# Mutating a minibinder against a methyltransferase

Target methyltransferase: MKLNVGCGNHRTDGWTNMDIERNDEVKPDIQGDLMDLPDEIQGVTHVYLGHVLEHLALGTIAPALSKLWERCVPGVEIAVVGPDCDRARALDRAGRLYGIKLQDVVHGAGRWANDVHLWECTPGRLERVLRRSGVQDVRHVSIASAELSAWPVTSRVDWQCAMIASLEAKP

Starting minibinder, 75 residues: MLSPKEKKRQKKMLKKFAKFIEKYEKEHGPAKTAREVVKTVKEFQKENPEYSSEEDFKALSAYLAKLLEKQALNQ

A model of the two together, with the target as the first chain:
């Protein structure tokens, strides 16, 4: 199972798409919550988390991810994309956000009902969260990296960061 | 644009919200998701209709999000 967590309106063929919402625009394969994983999420070989973790309270992320890893096979591959608030601030200072408000990147834009960011996502904090969940093989990659072509990345903008990881979740 | 008067109003609102959060979290636990943050803010606005604008919602949600972030960093 290749799990696309928080797929939104970007359902991707060849993946098991999961989202907490189900409506006319959001049509997941499994309606599910990362904070309370459906039992059918099992044998996961790939986990993609695209703009999901910033919507979870920082202290809850590592425990939730640890439970997700229990549903994964040894050597599961992981990719995470989220905001890069350090980069967003640098782009804003340089006048290079091009119509995007810094506060929307940092705090959420209200583009949907729950578009509120609960923590300032940065490469360092994102890596720390992944490591606290039990992942040790974590690499920060450019959002433009060709390595991301294998993942259901829907957009690539300068104020995003990306992590590629794997987990040898073996006893 | 916040005038000095509007800044003082927002400060008063956030002080009131801080006390609401203490009581609300005692009963329901701290918010774990953006959905729960939005629910907490909406409940506050229901009890305090003078603070129910969209700008107030954004300030309240940012405040609670920052509070939850600080709590997690301090453990």
């Amino acid at each position: 199972m290749k799990l696309n967590v928080g797929c939104g309106n970007h359902r991707t063929d060849g993946w098991t798409n999961m989202d907490i919402e189900r409506n006319d625009e959001v049509k997941p394969d499994i309606q599910g919550d990362l904070m309370d994983l459906p039992d059918e999420i099992q044998g996961v070989t790939h986990v993609y988390l695209g703009h999901v973790l910033e919507h979870l309270a920082l202290g809850t992320i590592a425990p939730a991810l640890s439970k997700l890893w229990e549903r994964c096979v040894p050597g599961v591959e992981i990719a995470v994309v989220g905001p890069d608030c350090d980069r967003a601030r640098a782009l804003d200072r340089a006048g290079r956000l091009y119509g995007i408000k810094l506060q929307d990147v940092v705090h959420g834009a209200g583009r949907w009902a729950n578009d509120v960011h609960l923590w300032e996502c940065t490469p360092g904090r994102l890596e720390r969260v992944l490591r606290r969940s039990g992942v040790q093989d974590v690499r920060h990659v450019s959002i433009a990296s060709a390595e991301l072509s294998a993942w259901p990345v829907t957009s690539r903008v300068d104020w995003q960061c990306a992590m590629i990881a794997s987990l040898e979740a073996k006893p | 644009m916040l005038s000095p008067k509007e800044k003082k109003r927002q400060k008063k609102m956030l002080k009131k919200f801080a006390k609401f959060i203490e009581k609300y979290e005692k009963e329901h636990g701290p918010a774990k998701t953006a959905r729960e943050v939005v629910k907490t803010v909406k409940e506050f606005q229901k009890e305090n209709p003078e603070y129910s604008s969209e700008e107030d919602f954004k300030a309240l949600s940012a405040y609670l999000a920052k509070l939850l972030e600080k709590q997690a960093l301090n453990q």

The site on the target combines helical residues, including H55, L58, T60 and R125, with loop residues, including L56, A57 and the stretch from N114 to E120. The binder meets it with helices 2 and 3 and the loop leading into helix 2. All structures and binding effects described here are computed, and none has been measured.

In the starting model, binder K32 and A34 form backbone-to-backbone hydrogen bonds with target A57 and H55, and T33 rests on target L56 between them. In helix 2, R35 makes a salt bridge with target E21, and V37 lies against target L118. Along helix 3, S61 meets target V116, A65 meets target L118, E69 pairs with target R125, and A72 and L73 both cover target L58.

Each mutant is built on, and compared with, the template, meaning the best design so far. Mutations always refer to the binder.

## K32Q/E69R

K32Q/E69R has lower predicted affinity than the starting design, which stays the template. In the loop, Q32 does everything the lysine did, lying against target M35 and T60 and keeping the backbone bond to target A57.

The visible changes are in helix 3. E69 packs against target W119, hydrogen bonds to the backbone of target E120 and forms the salt bridge with target R125. R69 keeps W119 but trades both polar interactions for packing and a backbone hydrogen bond at target L118, and binder L73 comes off target L58. The charge reversal is the likelier cause, since a positive side chain is a poor partner for an arginine.

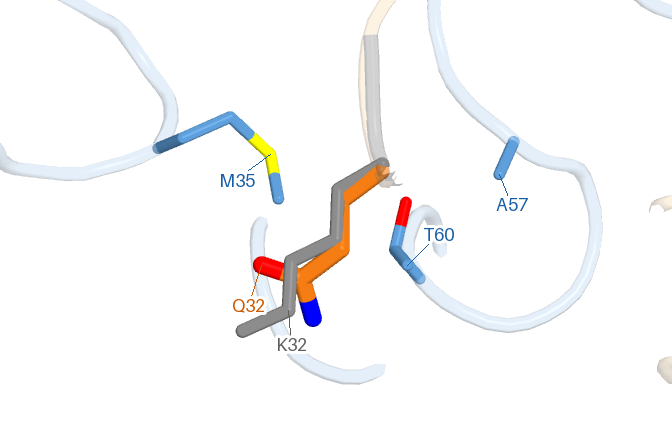
K32Q with target M35, A57 and T60, showing the old side chain in gray, the new one in orange and target residues in blue. Here and below, any dashes link polar atoms that lie close in one sampled model; the text counts only contacts that most of the models share.

## E54F/E69Q

Predicted affinity is about the same with E54F/E69Q, and the template is unchanged. E54, in helix 3, has no lasting contact with the target, and the phenylalanine only grazes target A109 and G110. Q69 loses the salt bridge to target R125, but its similarly shaped amide still lies on target W119 and bonds to the E120 backbone. The salt bridge may therefore be dispensable, unless F54 is masking a cost.

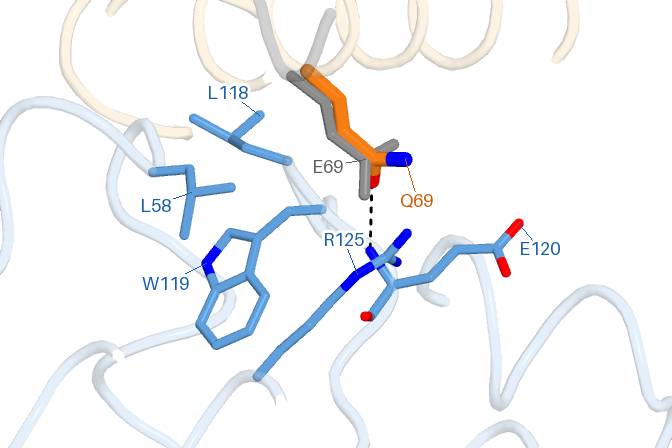
E69Q with target L58, L118, W119, E120 and R125.

## V38L/L73E

V38L/L73E ranks far worse, and the mutant has no reliable binding pose. In the template, V38 in helix 2 sits at the edge of contact with target A113, N114 and V116, while L73 covers target L58. A longer side chain at 38 could crowd that loop, and glutamate at 73 puts a charge where two leucines met. Either could explain the result, and neither mutation is kept.

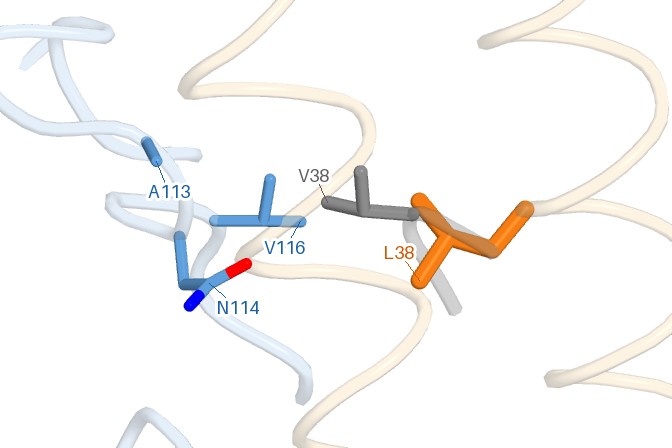
V38L, laid onto the template's pose, with target A113, N114 and V116.

## V41I/E69Q

The pair V41I/E69Q is predicted to be harmless, but it brings no gain and is not carried forward. Position 41 in helix 2 makes no steady target contact as valine or as isoleucine. Q69 again holds target W119 and the E120 backbone without the salt bridge. A second even result, with a different partner mutation, strengthens the inference that position 69 needs no negative charge.

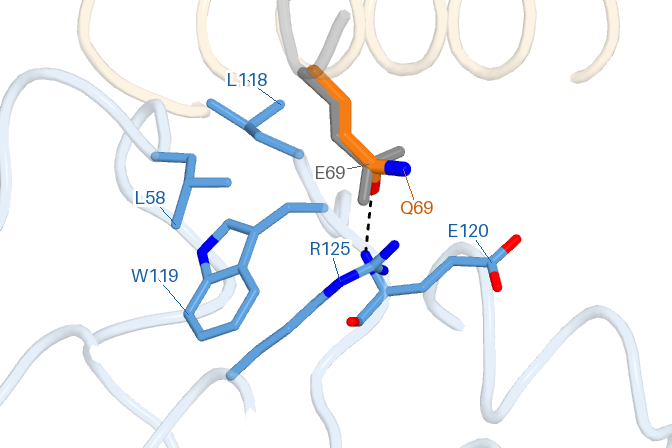
E69Q beside target L58, L118, W119, E120 and R125.

## K32H/S61F

Predicted affinity decreases sharply with K32H/S61F, and no dependable complex is obtained. Both mutations put rings at contact positions. Histidine replaces the flexible lysine that runs along target M35 and T60, and phenylalanine replaces a small helix 3 serine that already touches target V116. Lack of room at 61 is a plausible reason, although the histidine may contribute. The template stands.

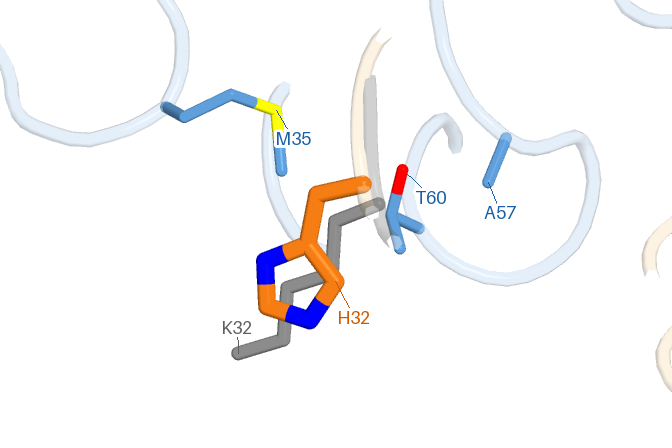
K32H with target M35, A57 and T60.

## K32N/A34K

K32N/A34K is predicted to be very harmful and is dropped. Both backbone bonds, to target A57 and H55, survive, but the packing around them thins. The shorter N32 keeps target T60 and no longer reaches target M35.

A34, at the start of helix 2, nestles among target H55, N114 and V116. K34 adds a hydrogen bond to the N114 backbone but loses V116. Binder S61 also leaves V116, while binder F57 picks up target G110. A long, charged side chain seems to fit this recess less well than a methyl group does.

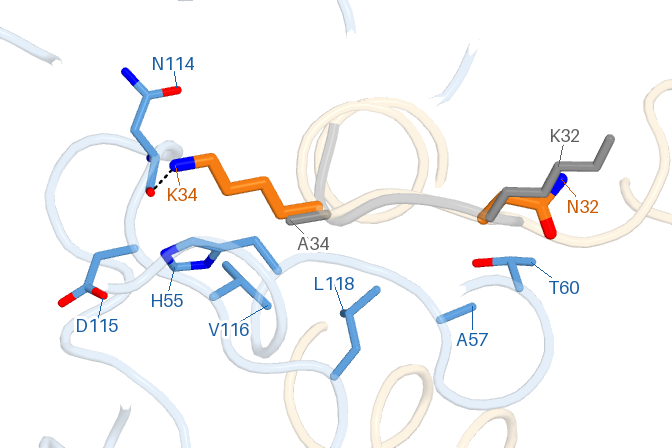
A34K and K32N with target H55, A57, T60, N114, D115, V116 and L118.

## V37A/K70D

V37A/K70D has higher predicted affinity and becomes the template. V37 in helix 2 packed against target L118, which the alanine only brushes. Position 70 in helix 3 has no steady target contact before or after its charge reversal. The gain appears elsewhere, with binder F57 now resting on target V116.

A smaller residue at 37 may let the helices settle differently, and D70 makes a lysine-rich binder less positive, but the pair does not separate these effects. In the new template's model, binder V38 also lies on target V116 and A62 on target H107, while K32 is off target M35 and R35 retains only target N114.

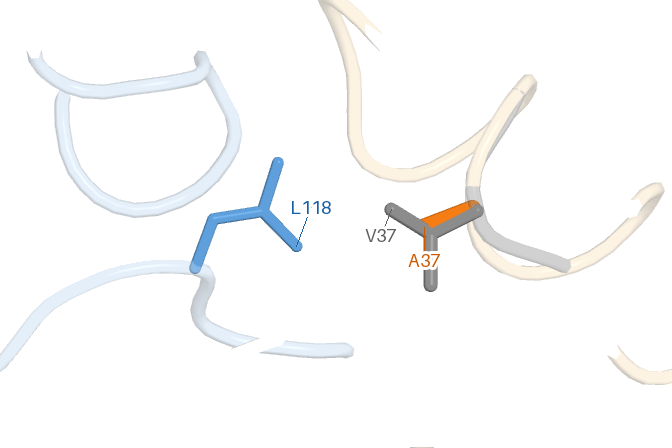
V37A with target L118.

## H28Y/S52T

H28Y/S52T leaves predicted affinity essentially unchanged, so V37A/K70D remains the template. Position 28 is in helix 1 and position 52 is in a loop, and neither holds a contact with the target before or after mutation. A salt bridge appears between binder K58 and target D104, with no evident benefit to the ranking.

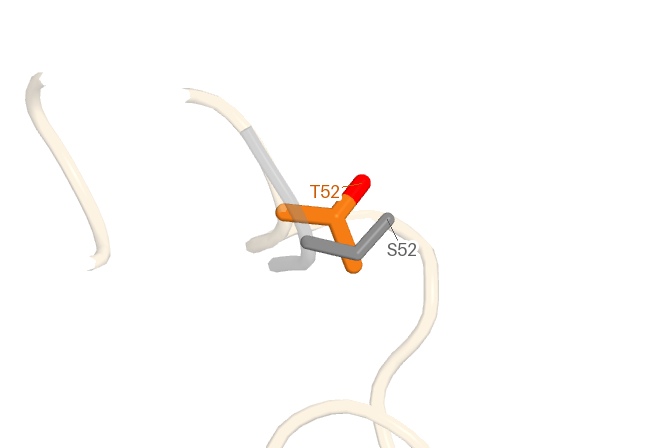
S52T, with no target residue near enough to be drawn.

## T33M/L73M

With T33M/L73M, predicted affinity is much lower and the binder's placement becomes uncertain. T33 touches target L56 and lies between the two residues that bond to the target's backbone, so a longer side chain could disturb that arrangement. M73 stays hydrophobic but is more flexible than the leucine that covers target L58. The loss cannot be assigned to one of them, and both are discarded.

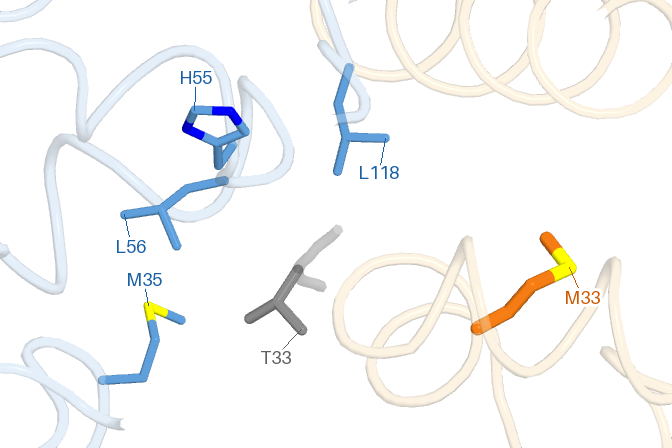
T33M, laid onto the template's pose, with target M35, H55, L56 and L118.

## A31P/A34I

The A31P/A34I mutant ranks far below the template and yields no trustworthy pose. A31 makes only glancing contact with target A57, but proline restricts the backbone right beside the K32 hydrogen bond. Isoleucine brings branched bulk into the space that A34 occupies among target H55, N114 and V116. As with lysine, enlarging 34 accompanies a large loss, which suggests a size limit there.

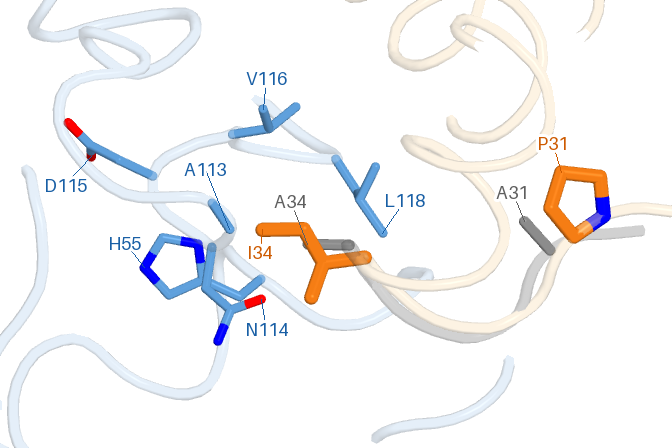
A34I and A31P with target H55, A113, N114, D115, V116 and L118.

## K32Y/R35I

K32Y/R35I is also predicted to be strongly harmful, with no well-defined binding mode. In the template, K32 lies on target T60 and bonds to the A57 backbone, and R35 in helix 2 lies on target N114. The mutant swaps two long, positive side chains for a ring and a branched hydrocarbon. These may suit a largely polar surface poorly, and I35 cannot make the salt bridge with target E21 seen in the starting model. The template is retained.

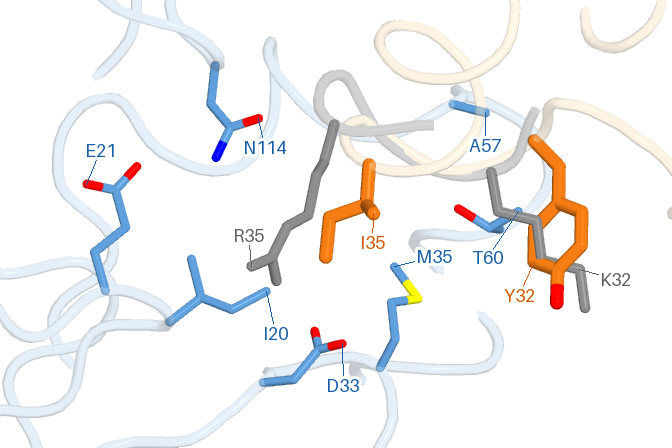
K32Y and R35I with target I20, E21, D33, M35, A57, T60 and N114.

## A34N/E69Y

Predicted affinity falls a long way for A34N/E69Y, which is set aside. N34 keeps the backbone bond to target H55 and still touches H55 and V116, but a backbone hydrogen bond replaces its packing on target N114. Y69 lies against target L58 and W119 and hydrogen bonds to target R125, giving up the salt bridge and the E120 backbone bond.

Binder L73 loses target L58, perhaps displaced by the ring. The new hydrogen bonds apparently do not make up for the disturbed fit at one or both positions.

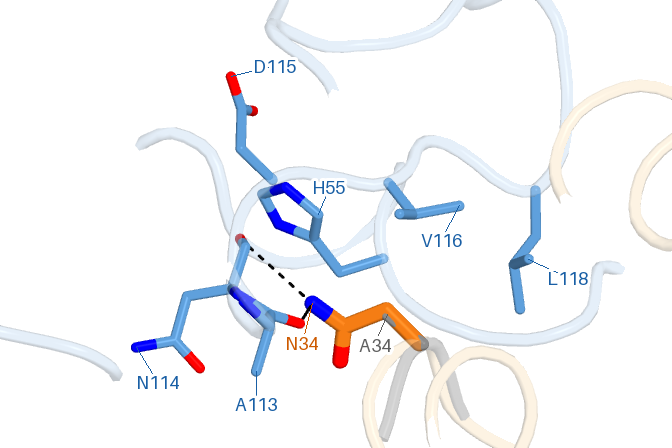
A34N with target H55, A113, N114, D115, V116 and L118.

## V38I/A72L

V38I/A72L ranks worse, and the template stays. I38 keeps target V116 and adds target N114. Near the end of helix 3, A72 sits on target L58, whereas L72 moves onto the flanking target residues A57 and G59. Binder E69 loses its bond to the target E120 backbone, and the salt bridge from binder K58 to target D104 reappears. One reading is that the leucine is too large for its place and nudges helix 3, though I38 may share the blame.

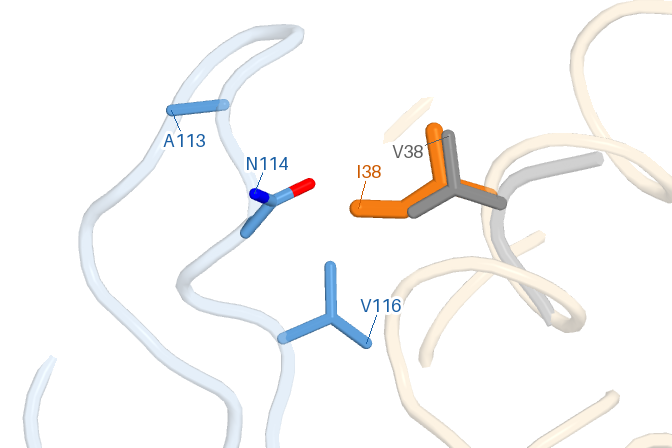
V38I with target A113, N114 and V116.

## A31G/E69Q

For A31G/E69Q, predicted affinity is far lower, and the mutant is dropped. Q69 keeps target W119 and the E120 backbone, with a hydrogen bond to target R125 in place of the salt bridge. G31 loses alanine's slight touch on target A57, and the pose shifts. Binder K32 lets go of target A57 and T60, T33 leaves target L56, and A37 moves onto target L118.

Since E69Q was tolerated in earlier mutants and the losses cluster in the loop, glycine is the main suspect. Its flexibility probably loosens the conformation that presents K32 and T33.

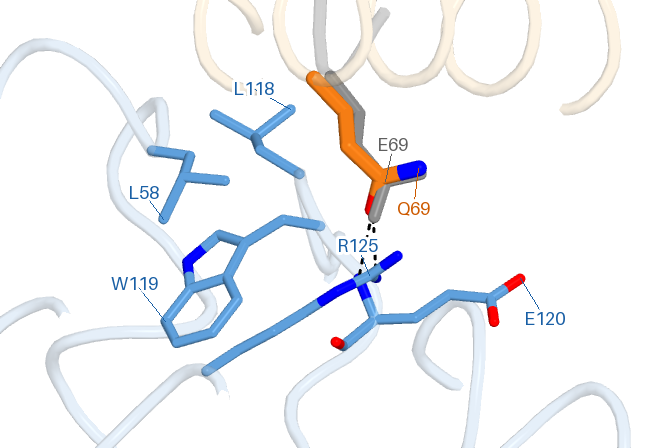
E69Q among target L58, L118, W119, E120 and R125.

## F57Y/E69R

F57Y/E69R ranks much worse and does not replace the template. F57 in helix 3 packs against target V116, while the more polar tyrosine hardly reaches it. R69 stays on target W119 but loses the E120 backbone bond, and its positive charge now sits close to target R125, turning an attraction into a likely repulsion. Both mutants carrying R69 lose predicted affinity, although the weaker packing at 57 may add to the damage here.

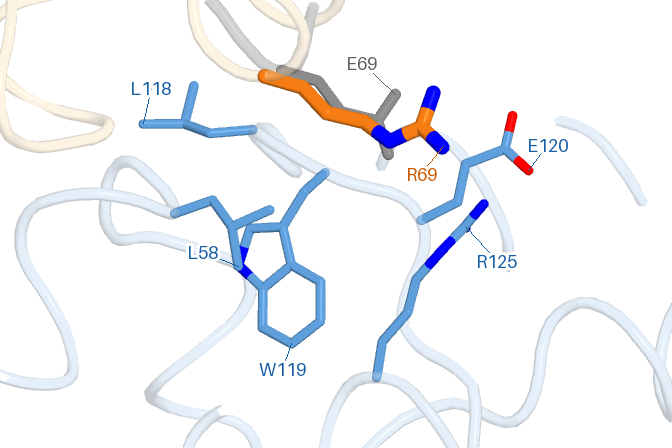
E69R with target L58, L118, W119, E120 and R125.

## A62G/A65R

A large decrease in predicted affinity follows A62G/A65R, so neither helix 3 mutation is kept. G62 gives up the methyl group that touched target H107, and glycine generally destabilizes helices. A65 simply rests on target L118, whereas R65 also spreads over target H107 and H117 and hydrogen bonds to H107. Binder K32 regains target M35. The added contacts do not rescue the mutant, possibly because of a weakened helix or the cost of confining a large, charged side chain.

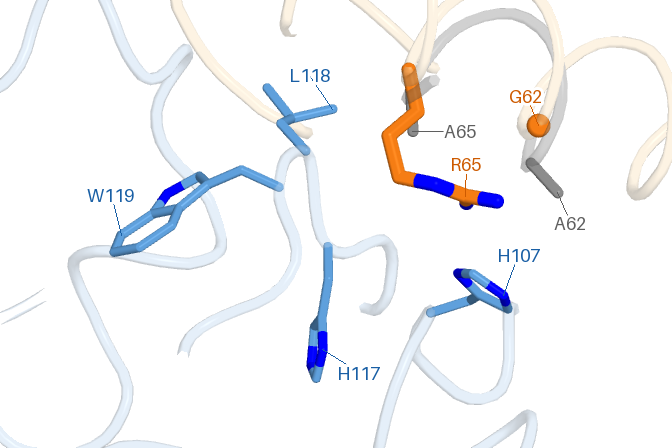
A65R and A62G with target H107, H117, L118 and W119.

## K42R/E69Q

Predicted affinity increases with K42R/E69Q, making it the new template. Position 42 in helix 2 has no steady target contact as lysine or arginine. Q69 retains target W119 and the E120 backbone bond, and replaces the salt bridge to target R125 with a hydrogen bond.

A neutral amide can donate and accept hydrogen bonds and costs less to take out of water than a carboxylate, which may suit this spot. Still, E69Q brought no gain in its earlier pairings, and the contacts reveal no role for R42, so the credit belongs to the pair.

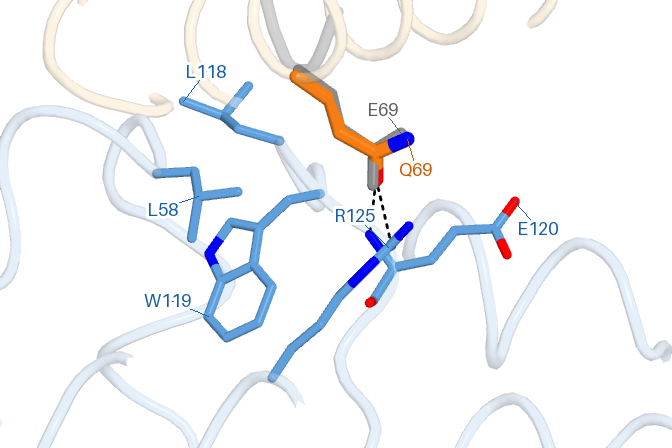
E69Q next to target L58, L118, W119, E120 and R125.

## A65L/A72V

A65L/A72V is predicted to be very harmful, and the mutant cannot be placed on the target with confidence. Both helix 3 alanines already touch leucines, A65 on target L118 and A72 on target L58. Larger hydrophobic residues match that chemistry but probably lack room, and valine also favors helices less than alanine does. The result agrees with the earlier losses involving R65 and L72, and the template holds.

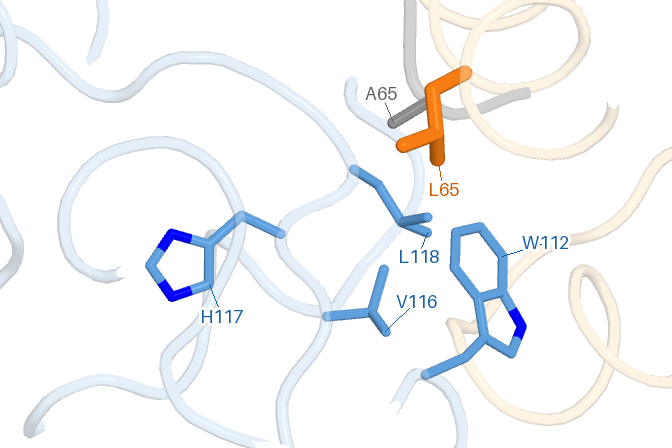
A65L with target W112, V116, H117 and L118.

## The final design

The best design carries V37A/K42R/E69Q/K70D. It ranks far better than the starting design, and its interface is predicted with confidence.

Final sequence: MLSPKEKKRQKKMLKKFAKFIEKYEKEHGPAKTAREAVKTVREFQKENPEYSSEEDFKALSAYLAKLLQDQALNQ

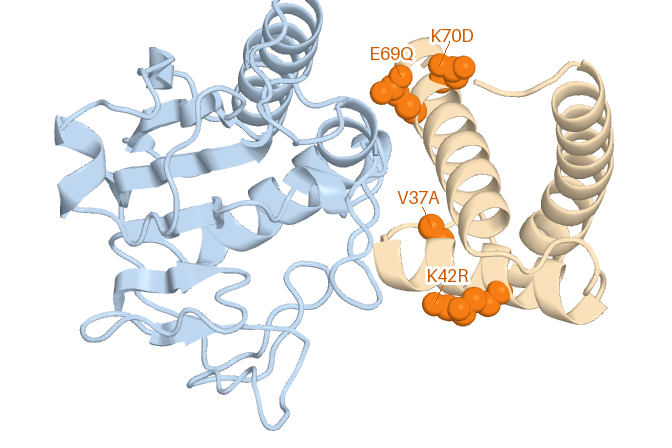
The final complex, with the target in pale blue, the binder in pale orange and the side chains that differ from the start as orange spheres.

## What this target wants from a binder

The predictions favor an intact loop leading into helix 2. Binder K32 and A34 bond to the backbone of target A57 and H55, and T33 covers target L56. In the final model K32 also lies on target M35 and T60, and R35 lies on target I20 and N114 while pairing with target E21. Long, positive side chains at 32 and 35, threonine at 33 and alanine at 31 and 34 are the best-supported choices.

The hydrophobic part of the site appears to reward close fit over bulk. Binder V38 and F57 cover target V116, A62 meets target H107, A65 and L68 cover target L118, and A72 and L73 cover target L58. Alanine at 37 is compatible with this packing. At 69, the models favor glutamine or glutamate, either of which can lie on target W119 while bonding to the E120 backbone and R125.

The changes to avoid are larger residues at 34, 65 and 72, glycine or proline at 31, arginine at 69 and replacement of L73. Because every mutant carries two mutations, these preferences are inferred from patterns across pairs.